Substitutions in an antibody Fv against peptidoglycan recognition protein 1

The target, peptidoglycan recognition protein 1 from Euacanthomorphacea (possibly one domain of it): MDQKVNVVSRQQWGAADPKKKETLKSPAGKVVIHHTALPSCTGLAECKTRIASIQRGHMKERGFDDIGYNFLVGGDGTVYEGRGWGVVGAHAKGHNSDSLGIAFMGNFNNEAPSKEAIQSVKGLLQSGVSQSFIAPKFGLFGHRDLGKTECPGEKLYAAIQQLK

The starting heavy and light variable domains: VH: EVQLVQSGAEVKKPGSSVKVSCKASGGSSDLGIISWVRQAPGQGLEWMGVIIPAYGHANYAQKFQGRVTITADESTSTAYMELSSLRSEDTAVYYCARLQITENGSAYFAYWGQGTLVTVSS VL: NFMLTQPHSVSESPGKTVTISCTRSSGSILRSYVQWYQQRPGSAPTTVIYDDDKRPSGVPDRFSGSIDSSSNSASLTISGLKTEDEADYYCQSGYAGPFGAVFGGGTKLTVL

Folding the sequences together gives this model.
Amino acid sequence: MDQKVNVVSRQQWGAADPKKKETLKSPAGKVVIHHTALPSCTGLAECKTRIASIQRGHMKERGFDDIGYNFLVGGDGTVYEGRGWGVVGAHAKGHNSDSLGIAFMGNFNNEAPSKEAIQSVKGLLQSGVSQSFIAPKFGLFGHRDLGKTECPGEKLYAAIQQLK
Amino acid sequence: EVQLVQSGAEVKKPGSSVKVSCKASGGSSDLGIISWVRQAPGQGLEWMGVIIPAYGHANYAQKFQGRVTITADESTSTAYMELSSLRSEDTAVYYCARLQITENGSAYFAYWGQGTLVTVSS
Amino acid sequence: NFMLTQPHSVSESPGKTVTISCTRSSGSILRSYVQWYQQRPGSAPTTVIYDDDKRPSGVPDRFSGSIDSSSNSASLTISGLKTEDEADYYCQSGYAGPFGAVFGGGTKLTVL
């Protein structure tokens, strides 16, 4: 039985309601890996505060309807619900309508992601395929593959192969 | 239009700290995303760090990590930069700048304060 | 981490065209947008180019920006050079994330 990923819900971390919500029309054909490029967090209390701050920044400073990512992961491997399954994100211009965005919380230009975070995201992707939120033969990308950006940072980008 | 007004020039002794303010006015009342950039006499621009008030956290250039603290008070539309353990090489003009986010998700320093000269002398 | 390298100085006559280069030391120039700032003596910088090739309102169209991926560089080109263009020019690059910046060392433009 594959029950290895607990997702901390929006209610549990205290998310604000989205301004608007758009549903993906089919299972996501792409998964796009991001980093937040903020200091990492490892514990529940620290990460909840960080995610709430990210949501405020995305809605206020970027004009987004909600936190841009579908899911986020902390340094201890805890997965947090962003927009969640089946919702159009705001994370990769030109690709949001056919993708899920997953952000590792931290700056991974010079620091590798934790083993726990990698393992949790691998489990999340397996669960997403099992639930038909992700297409079985989905493409896995770093944000830099799809846009003009340094995201997800050099060390995390190198680690993406571990998620395949 | 947005205007950034910084606190006045300061003369400091080595080993002390300085705190420079940057008040936003005009246009929107929001402070926005504020970056700090310094320029030593006859030298180029050097990025120090940035605060995104909604995040409640700042990012710093590695060179200044541990010596700089950037904060914001949204109720007064004012950002602050504090530099500690001052040395003579910290003599510079310190600028605040407000970022403008572009439609591509990039940003540029669209509005600059007038600069604050900080002189560190023994 | 990467550096942006600019020539220390350039000079050209009024009415002519000057190009100021900005070369990225590691990683592709195509990973980040490039901005250009003008700074006259005693003044704060002002933006002349953002997002590689776009001009803010009020910047004359004789200012243009470009990217050359083969040389891993950005360029600022100023045509119809005027004495008022005499200034220091800085390239800047560096983000989609939470807004860190890398500045080039600056180029002093002299209009003779």

Numbering is sequential along each chain. Binder residues are marked heavy or light, and all others are the target's. Every binding verdict was computed from predicted structures, and nothing was measured.

The site included a helix running from Ser53 to Arg62, a nonpolar loop patch of Ala37, Leu38 and Pro39, and a polar stretch from Arg144 to Glu150. Initially, the heavy chain covered the helix and reached Lys93, the light chain met the polar stretch, and both touched the patch. Each round was compared with the parent sequence, the best design up to that point.

Round 1 tried light Ala96Thr in CDR-L3, where alanine had no stable target contact. By the model's reckoning, the variant was a stronger binder, and it became the parent sequence. Threonine made no lasting contact either. Heavy His57 newly rested against Pro39, but the contacts did not clearly explain the gain.

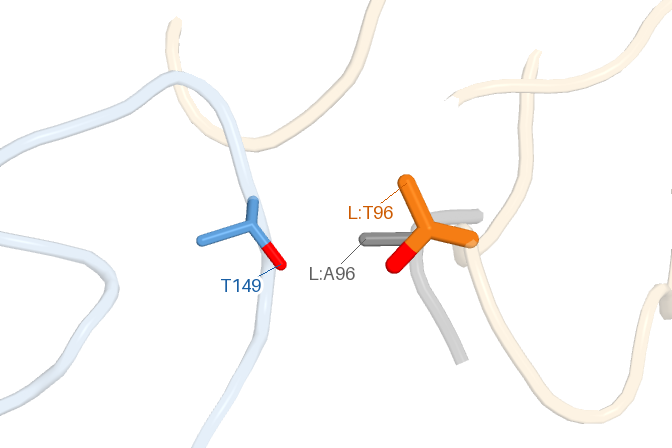
Light Ala96Thr near Thr149, with the old side chain gray, the new one orange and the target blue. Only one of the repeated predictions is pictured each time, with dashes for its possible hydrogen bonds; the text goes by what most predictions agree on, which may be fewer bonds.

Round 2 tried light Arg31Gln in CDR-L1. The arginine lay against Arg144, Thr149 and Glu150 and hydrogen-bonded to all three backbones. In this model, the substitution appeared to leave the Fv far worse at binding, and it was dropped. Glutamine kept a backbone bond to Thr149 and packing on Glu150 but lost the rest. Arginine's reach probably outweighed any repulsion from Arg144.

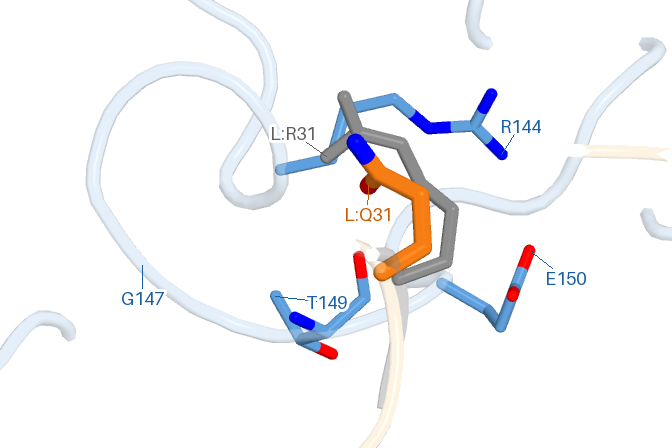
Light Arg31Gln with target Arg144, Thr149 and Glu150.

Round 3 tried heavy Ala54Tyr in CDR-H2, where alanine touched Arg56, Lys60 and Glu61 and its backbone bonded to Arg56. The computed verdict was roughly neutral for binding, so alanine stayed. Tyrosine touched only Glu61, and the salt bridge from heavy framework Glu74 to Lys60 disappeared. Why these losses cost so little was unclear.

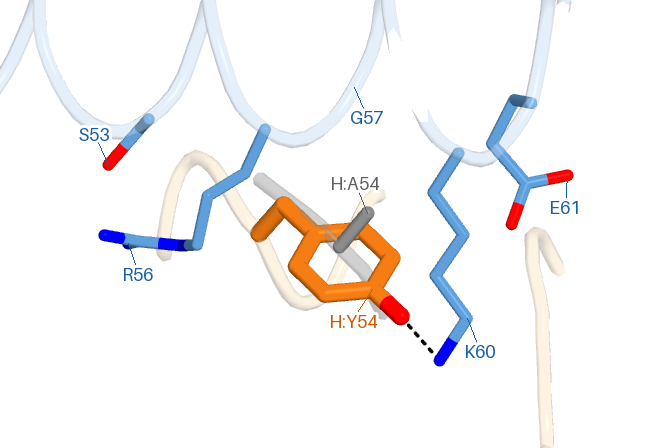
Heavy Ala54Tyr with target Arg56, Lys60 and Glu61.

Round 4 paired heavy Tyr55Leu in CDR-H2 with light Pro98Trp in CDR-L3. The tyrosine contacted Leu38, Ile54 and Gly57, and the proline Ala37. When introduced together, they greatly impaired predicted binding and were discarded. Leucine touched Leu38, Ser53 and Ile54, while tryptophan met Ala37 and Leu38 and bonded to the Thr36 backbone. These plausible contacts did not explain the decline.

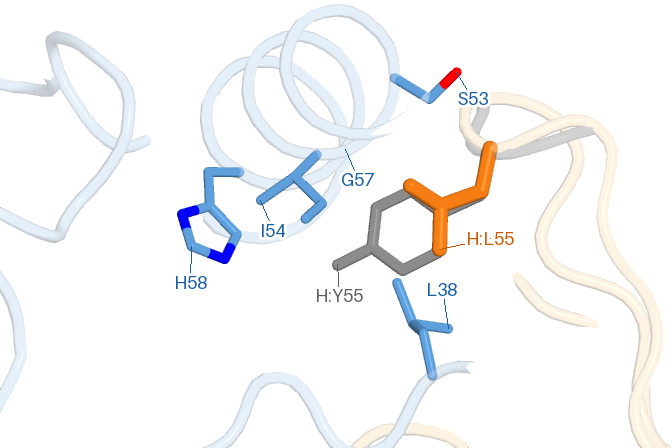
Heavy Tyr55Leu with target Leu38, Ser53, Ile54 and Gly57.

Round 5 tried light Thr96Ser, removing a methyl group from a residue with no consistent target partner. With serine, engagement was expected to be roughly preserved, and the parent sequence stood. Serine merely grazed Asn107 and Asn109, suggesting that the methyl mattered little.

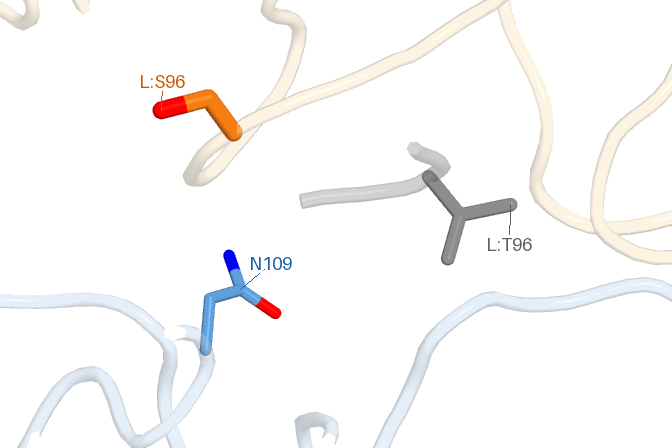
Light Thr96Ser near target Asn109, with the old binder laid onto the new pose.

Round 6 combined heavy Asn104Glu in CDR-H3 with light Tyr33Asp in CDR-L1. The asparagine hydrogen-bonded to Lys93, and the tyrosine lay against Lys148. The model rated this variant a far weaker binder, and it was rejected. It could not be placed reliably on the target. Putting acids near lysines was apparently not enough, though neither substitution could be blamed alone.

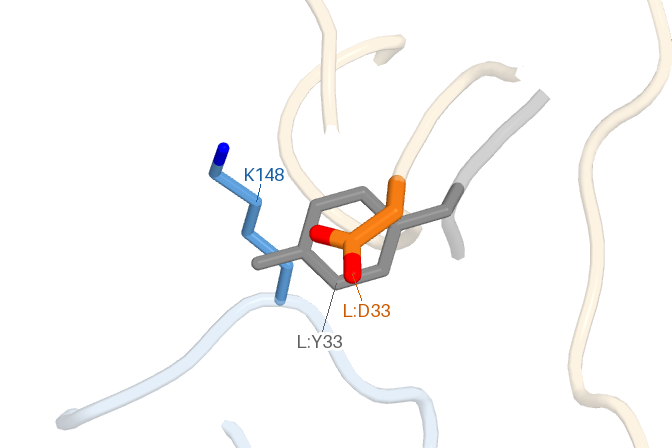
Light Tyr33Asp with target Lys148.

Round 7 tried heavy His57Tyr in CDR-H2, where histidine rested on Leu38 and Pro39. In the model, this appeared to make the Fv better at binding, and it joined light Ala96Thr in the parent sequence. Tyrosine kept both partners, although heavy Ala54 lost Glu61. The larger ring may have covered the nonpolar patch more fully.

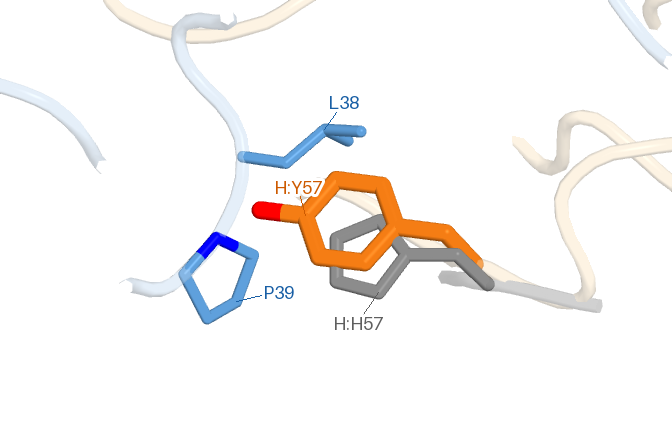
Heavy His57Tyr with target Leu38 and Pro39.

Round 8 tried light Arg31Glu, reversing the charge of the residue that held Arg144, Thr149 and Glu150. The predicted verdict was strongly destabilizing for binding, so arginine remained. No dependable pose emerged. Glutamate might have attracted Arg144, but its side chain could not donate a hydrogen bond to the backbone and may have repelled Glu150.

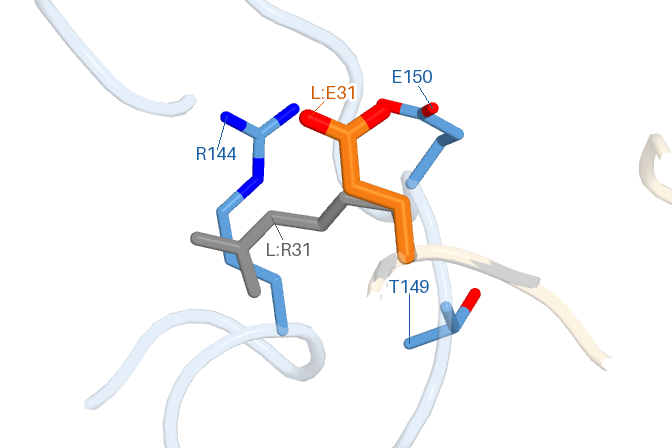
Light Arg31Glu laid onto the earlier pose, with target Arg144, Thr149 and Glu150.

Round 9 paired heavy Gly105Glu in CDR-H3 with light Tyr33Asp. The glycine brushed Arg62, and the tyrosine leaned on Lys148. Once introduced, the pair sharply impaired modelled binding and was not kept. Glutamate formed a salt bridge with Arg62, as did light Asp51 with Lys148, but light Asp33 hardly reached that lysine. Lost aromatic packing was a plausible cause shared with round 6, though never tested alone.

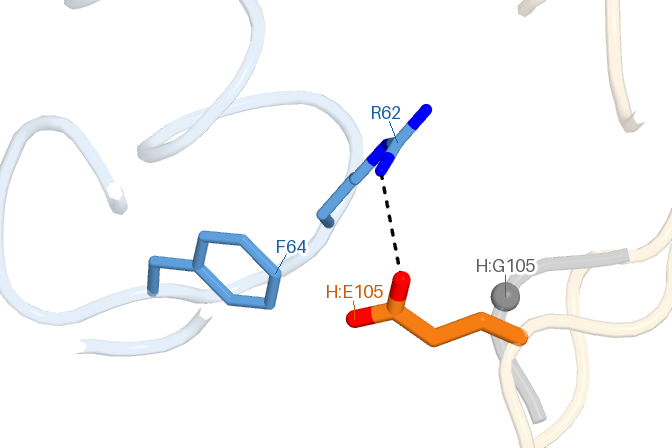
Heavy Gly105Glu with target Arg62 and Phe64.

Round 10 tried light Ala101Ser at a CDR-L3 position with no persistent target contact. Engagement was predicted to stay about the same, and alanine was retained. Serine found no partner either, so its hydroxyl probably added nothing to the interface.

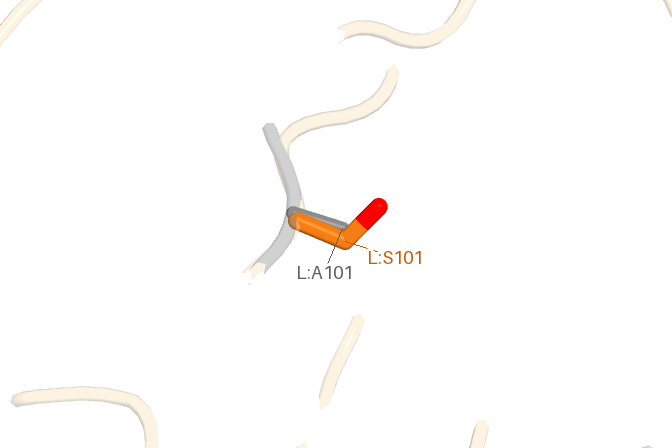
Light Ala101Ser, with no target residue close enough to draw.

Round 11 combined heavy Ile33Phe in CDR-H1 with heavy Tyr55Glu. The isoleucine touched Glu61, and the tyrosine Leu38, Ile54 and Gly57. By the model's estimate, this was a much weaker binder, and it was set aside. Phenylalanine kept Glu61, while glutamate touched Ser53 and formed a salt bridge with Arg56. However, the pose shifted, heavy Glu74 lost Lys60, and light Arg31 lost its bonds to Arg144 and Glu150. The new charge pair seemingly could not offset that wider disruption.

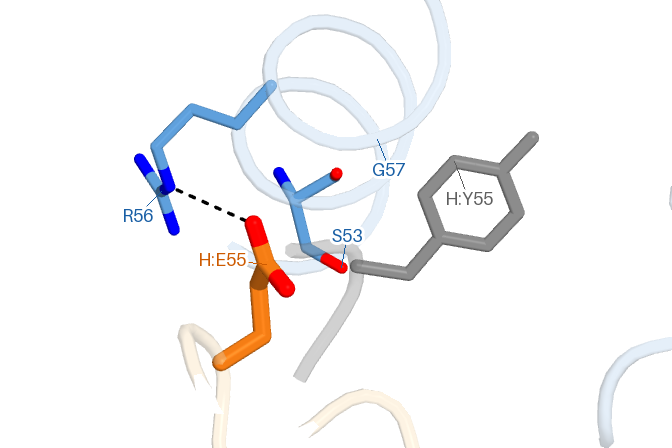
Heavy Tyr55Glu with target Ser53, Arg56 and Gly57, the old binder laid onto the new pose.

Round 12 tried light Pro98Leu, where proline now sat against both Ala37 and Leu38. In this model, the Fv appeared far worse at binding, so proline stayed. Leucine only skimmed Arg62, heavy Tyr57 left the nonpolar patch for Arg50, and light Arg31 lost its bond to Arg144. The cost may have come from these knock-on changes.

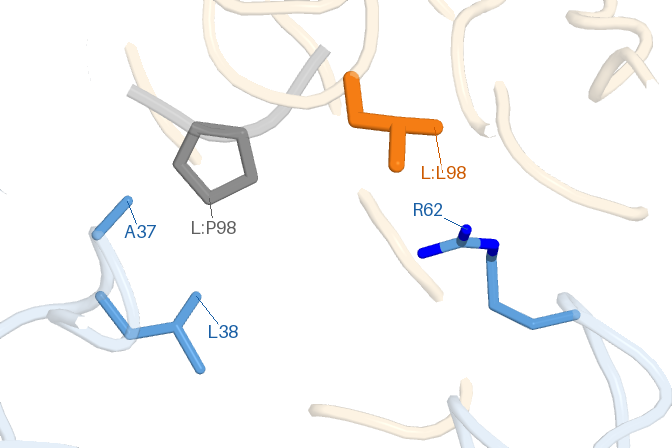
Light Pro98Leu with target Ala37, Leu38 and Arg62.

Round 13 paired heavy Gly32Met in CDR-H1 with heavy Glu103Ser in CDR-H3. The old residues made glancing contact with Glu61 and Lys93, respectively. The computed verdict was heavily destabilizing for binding, and neither was kept. Methionine found no steady partner, the serine backbone bonded to Lys93, and light Arg31 lost its bond to Arg144. Losing either glycine's flexibility or the charge near Lys93 could have contributed.

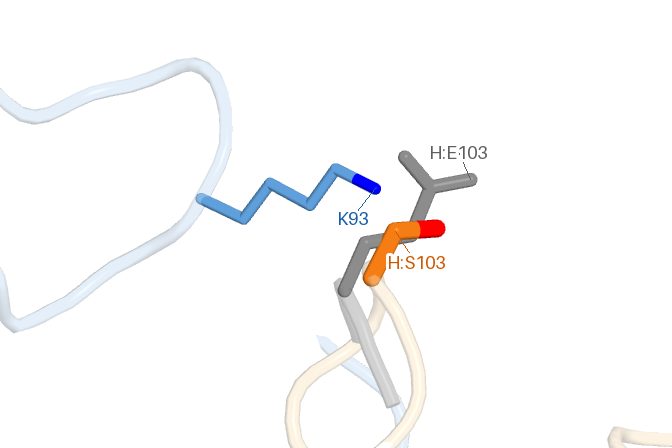
Heavy Glu103Ser with target Lys93.

Round 14 combined heavy Tyr55Asn with heavy Glu103Ile, replacing the ring on Leu38, Ile54 and Gly57 and the acid just reaching Lys93. Together they severely impaired predicted binding, leaving the parent sequence unchanged. The pose was too uncertain to interpret, though a small polar asparagine would plausibly cover the helix poorly.

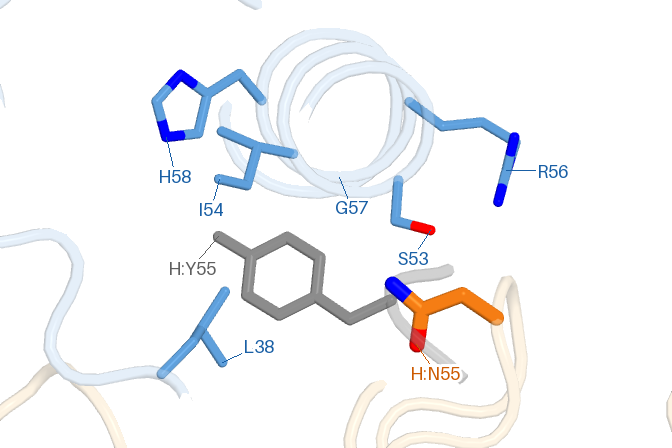
Heavy Tyr55Asn laid onto the earlier pose, with target Leu38, Ile54 and Gly57.

Round 15 paired heavy Ile52Ala in CDR-H2 with light Thr96Asn. The isoleucine had no regular target contact, while the threonine by now hydrogen-bonded to Asn109. With both substitutions, engagement was expected to be enhanced, and both entered the parent sequence. Alanine stayed off the target, and asparagine only brushed Asn107 and Asn109. Heavy Tyr55 moved from Leu38 and Ile54 to His58 and Glu61, and heavy Ala54 gained Lys60. A smaller side chain may have let CDR-H2 resettle, but neither substitution was isolated.

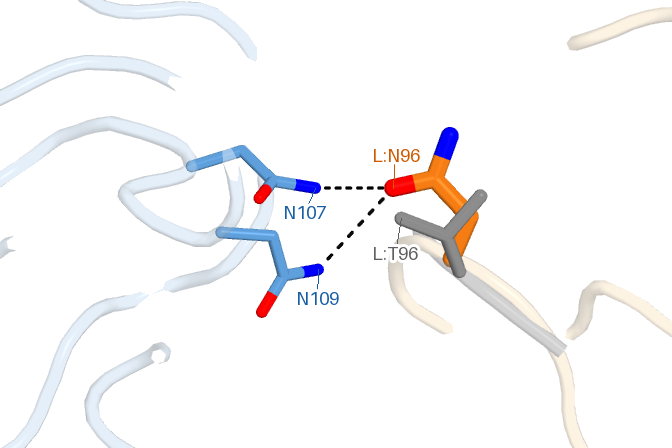
Light Thr96Asn with target Asn107 and Asn109.

Round 16 tried light Pro98Ile, again replacing the proline on Ala37 and Leu38. By the model's reckoning, the variant was about as good a binder as the parent sequence, which was retained. Isoleucine made no stable contact, but light Phe99 picked up Leu38. That compensation, or the different parent sequence, might explain the contrast with leucine in round 12.

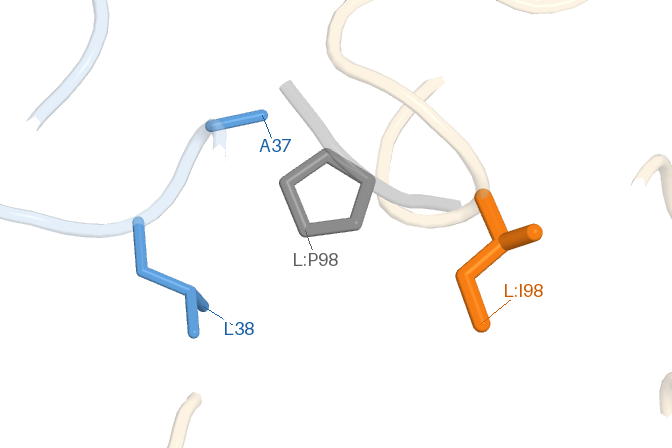
Light Pro98Ile with target Ala37 and Leu38.

Round 17 combined light Arg31Lys with light Asp52Trp in CDR-L2. The arginine held Arg144, Thr149 and Glu150, and the aspartate formed a salt bridge with Lys148. In the model, the pair appeared to leave the Fv worse at binding, and it was dropped. Lysine still bonded to Arg144 and touched Thr149 and Glu150, but lost the backbone bonds to those two. Tryptophan exchanged the salt bridge for packing on Lys148. Either loss could have mattered.

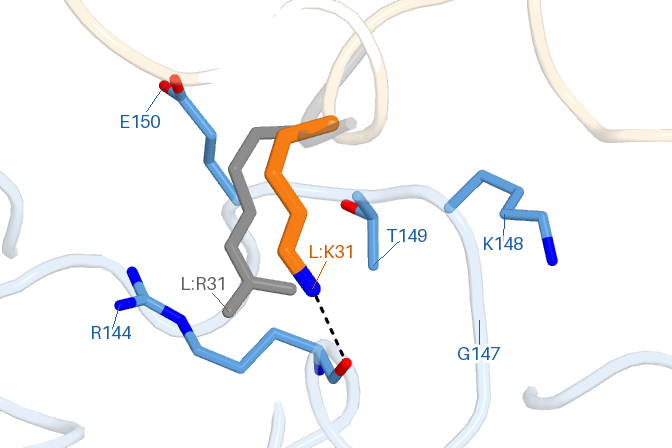
Light Arg31Lys with target Arg144, Lys148, Thr149 and Glu150.

The best design carried heavy Ile52Ala, heavy His57Tyr and light Ala96Asn, the last reached through threonine. It had a confidently modelled interface and was predicted to bind far better than the start.

Its sequence: VH: EVQLVQSGAEVKKPGSSVKVSCKASGGSSDLGIISWVRQAPGQGLEWMGVIAPAYGYANYAQKFQGRVTITADESTSTAYMELSSLRSEDTAVYYCARLQITENGSAYFAYWGQGTLVTVSS VL: NFMLTQPHSVSESPGKTVTISCTRSSGSILRSYVQWYQQRPGSAPTTVIYDDDKRPSGVPDRFSGSIDSSSNSASLTISGLKTEDEADYYCQSGYNGPFGAVFGGGTKLTVL

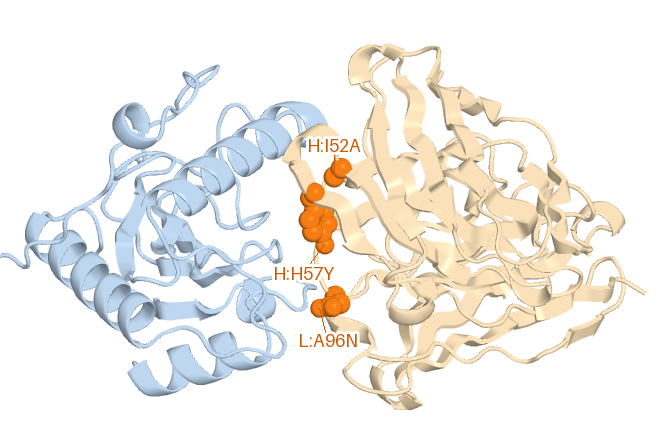
The whole final complex, with the target pale blue, the binder pale orange and side chains differing from the start as orange spheres.

At the target's polar stretch, the predictions favored arginine at light 31, long enough to bond to the Arg144 backbone, over glutamine or glutamate. The best design also kept aromatic light Tyr33 and acidic light Asp52 around Lys148, and heavy Glu103 and Asn104 at Lys93, although these were only changed in pairs.

Along the helix and nonpolar patch, the predictions favored tyrosine at heavy 57 and, on paired evidence, tyrosine at heavy 55 with a small residue at heavy 52. Proline was the safest choice at light 98, a small polar residue suited light 96, and extra bulk at heavy 54 brought no gain. They argued against trading interface aromatics for acids, since every variant that did so fared far worse, even when new salt bridges formed.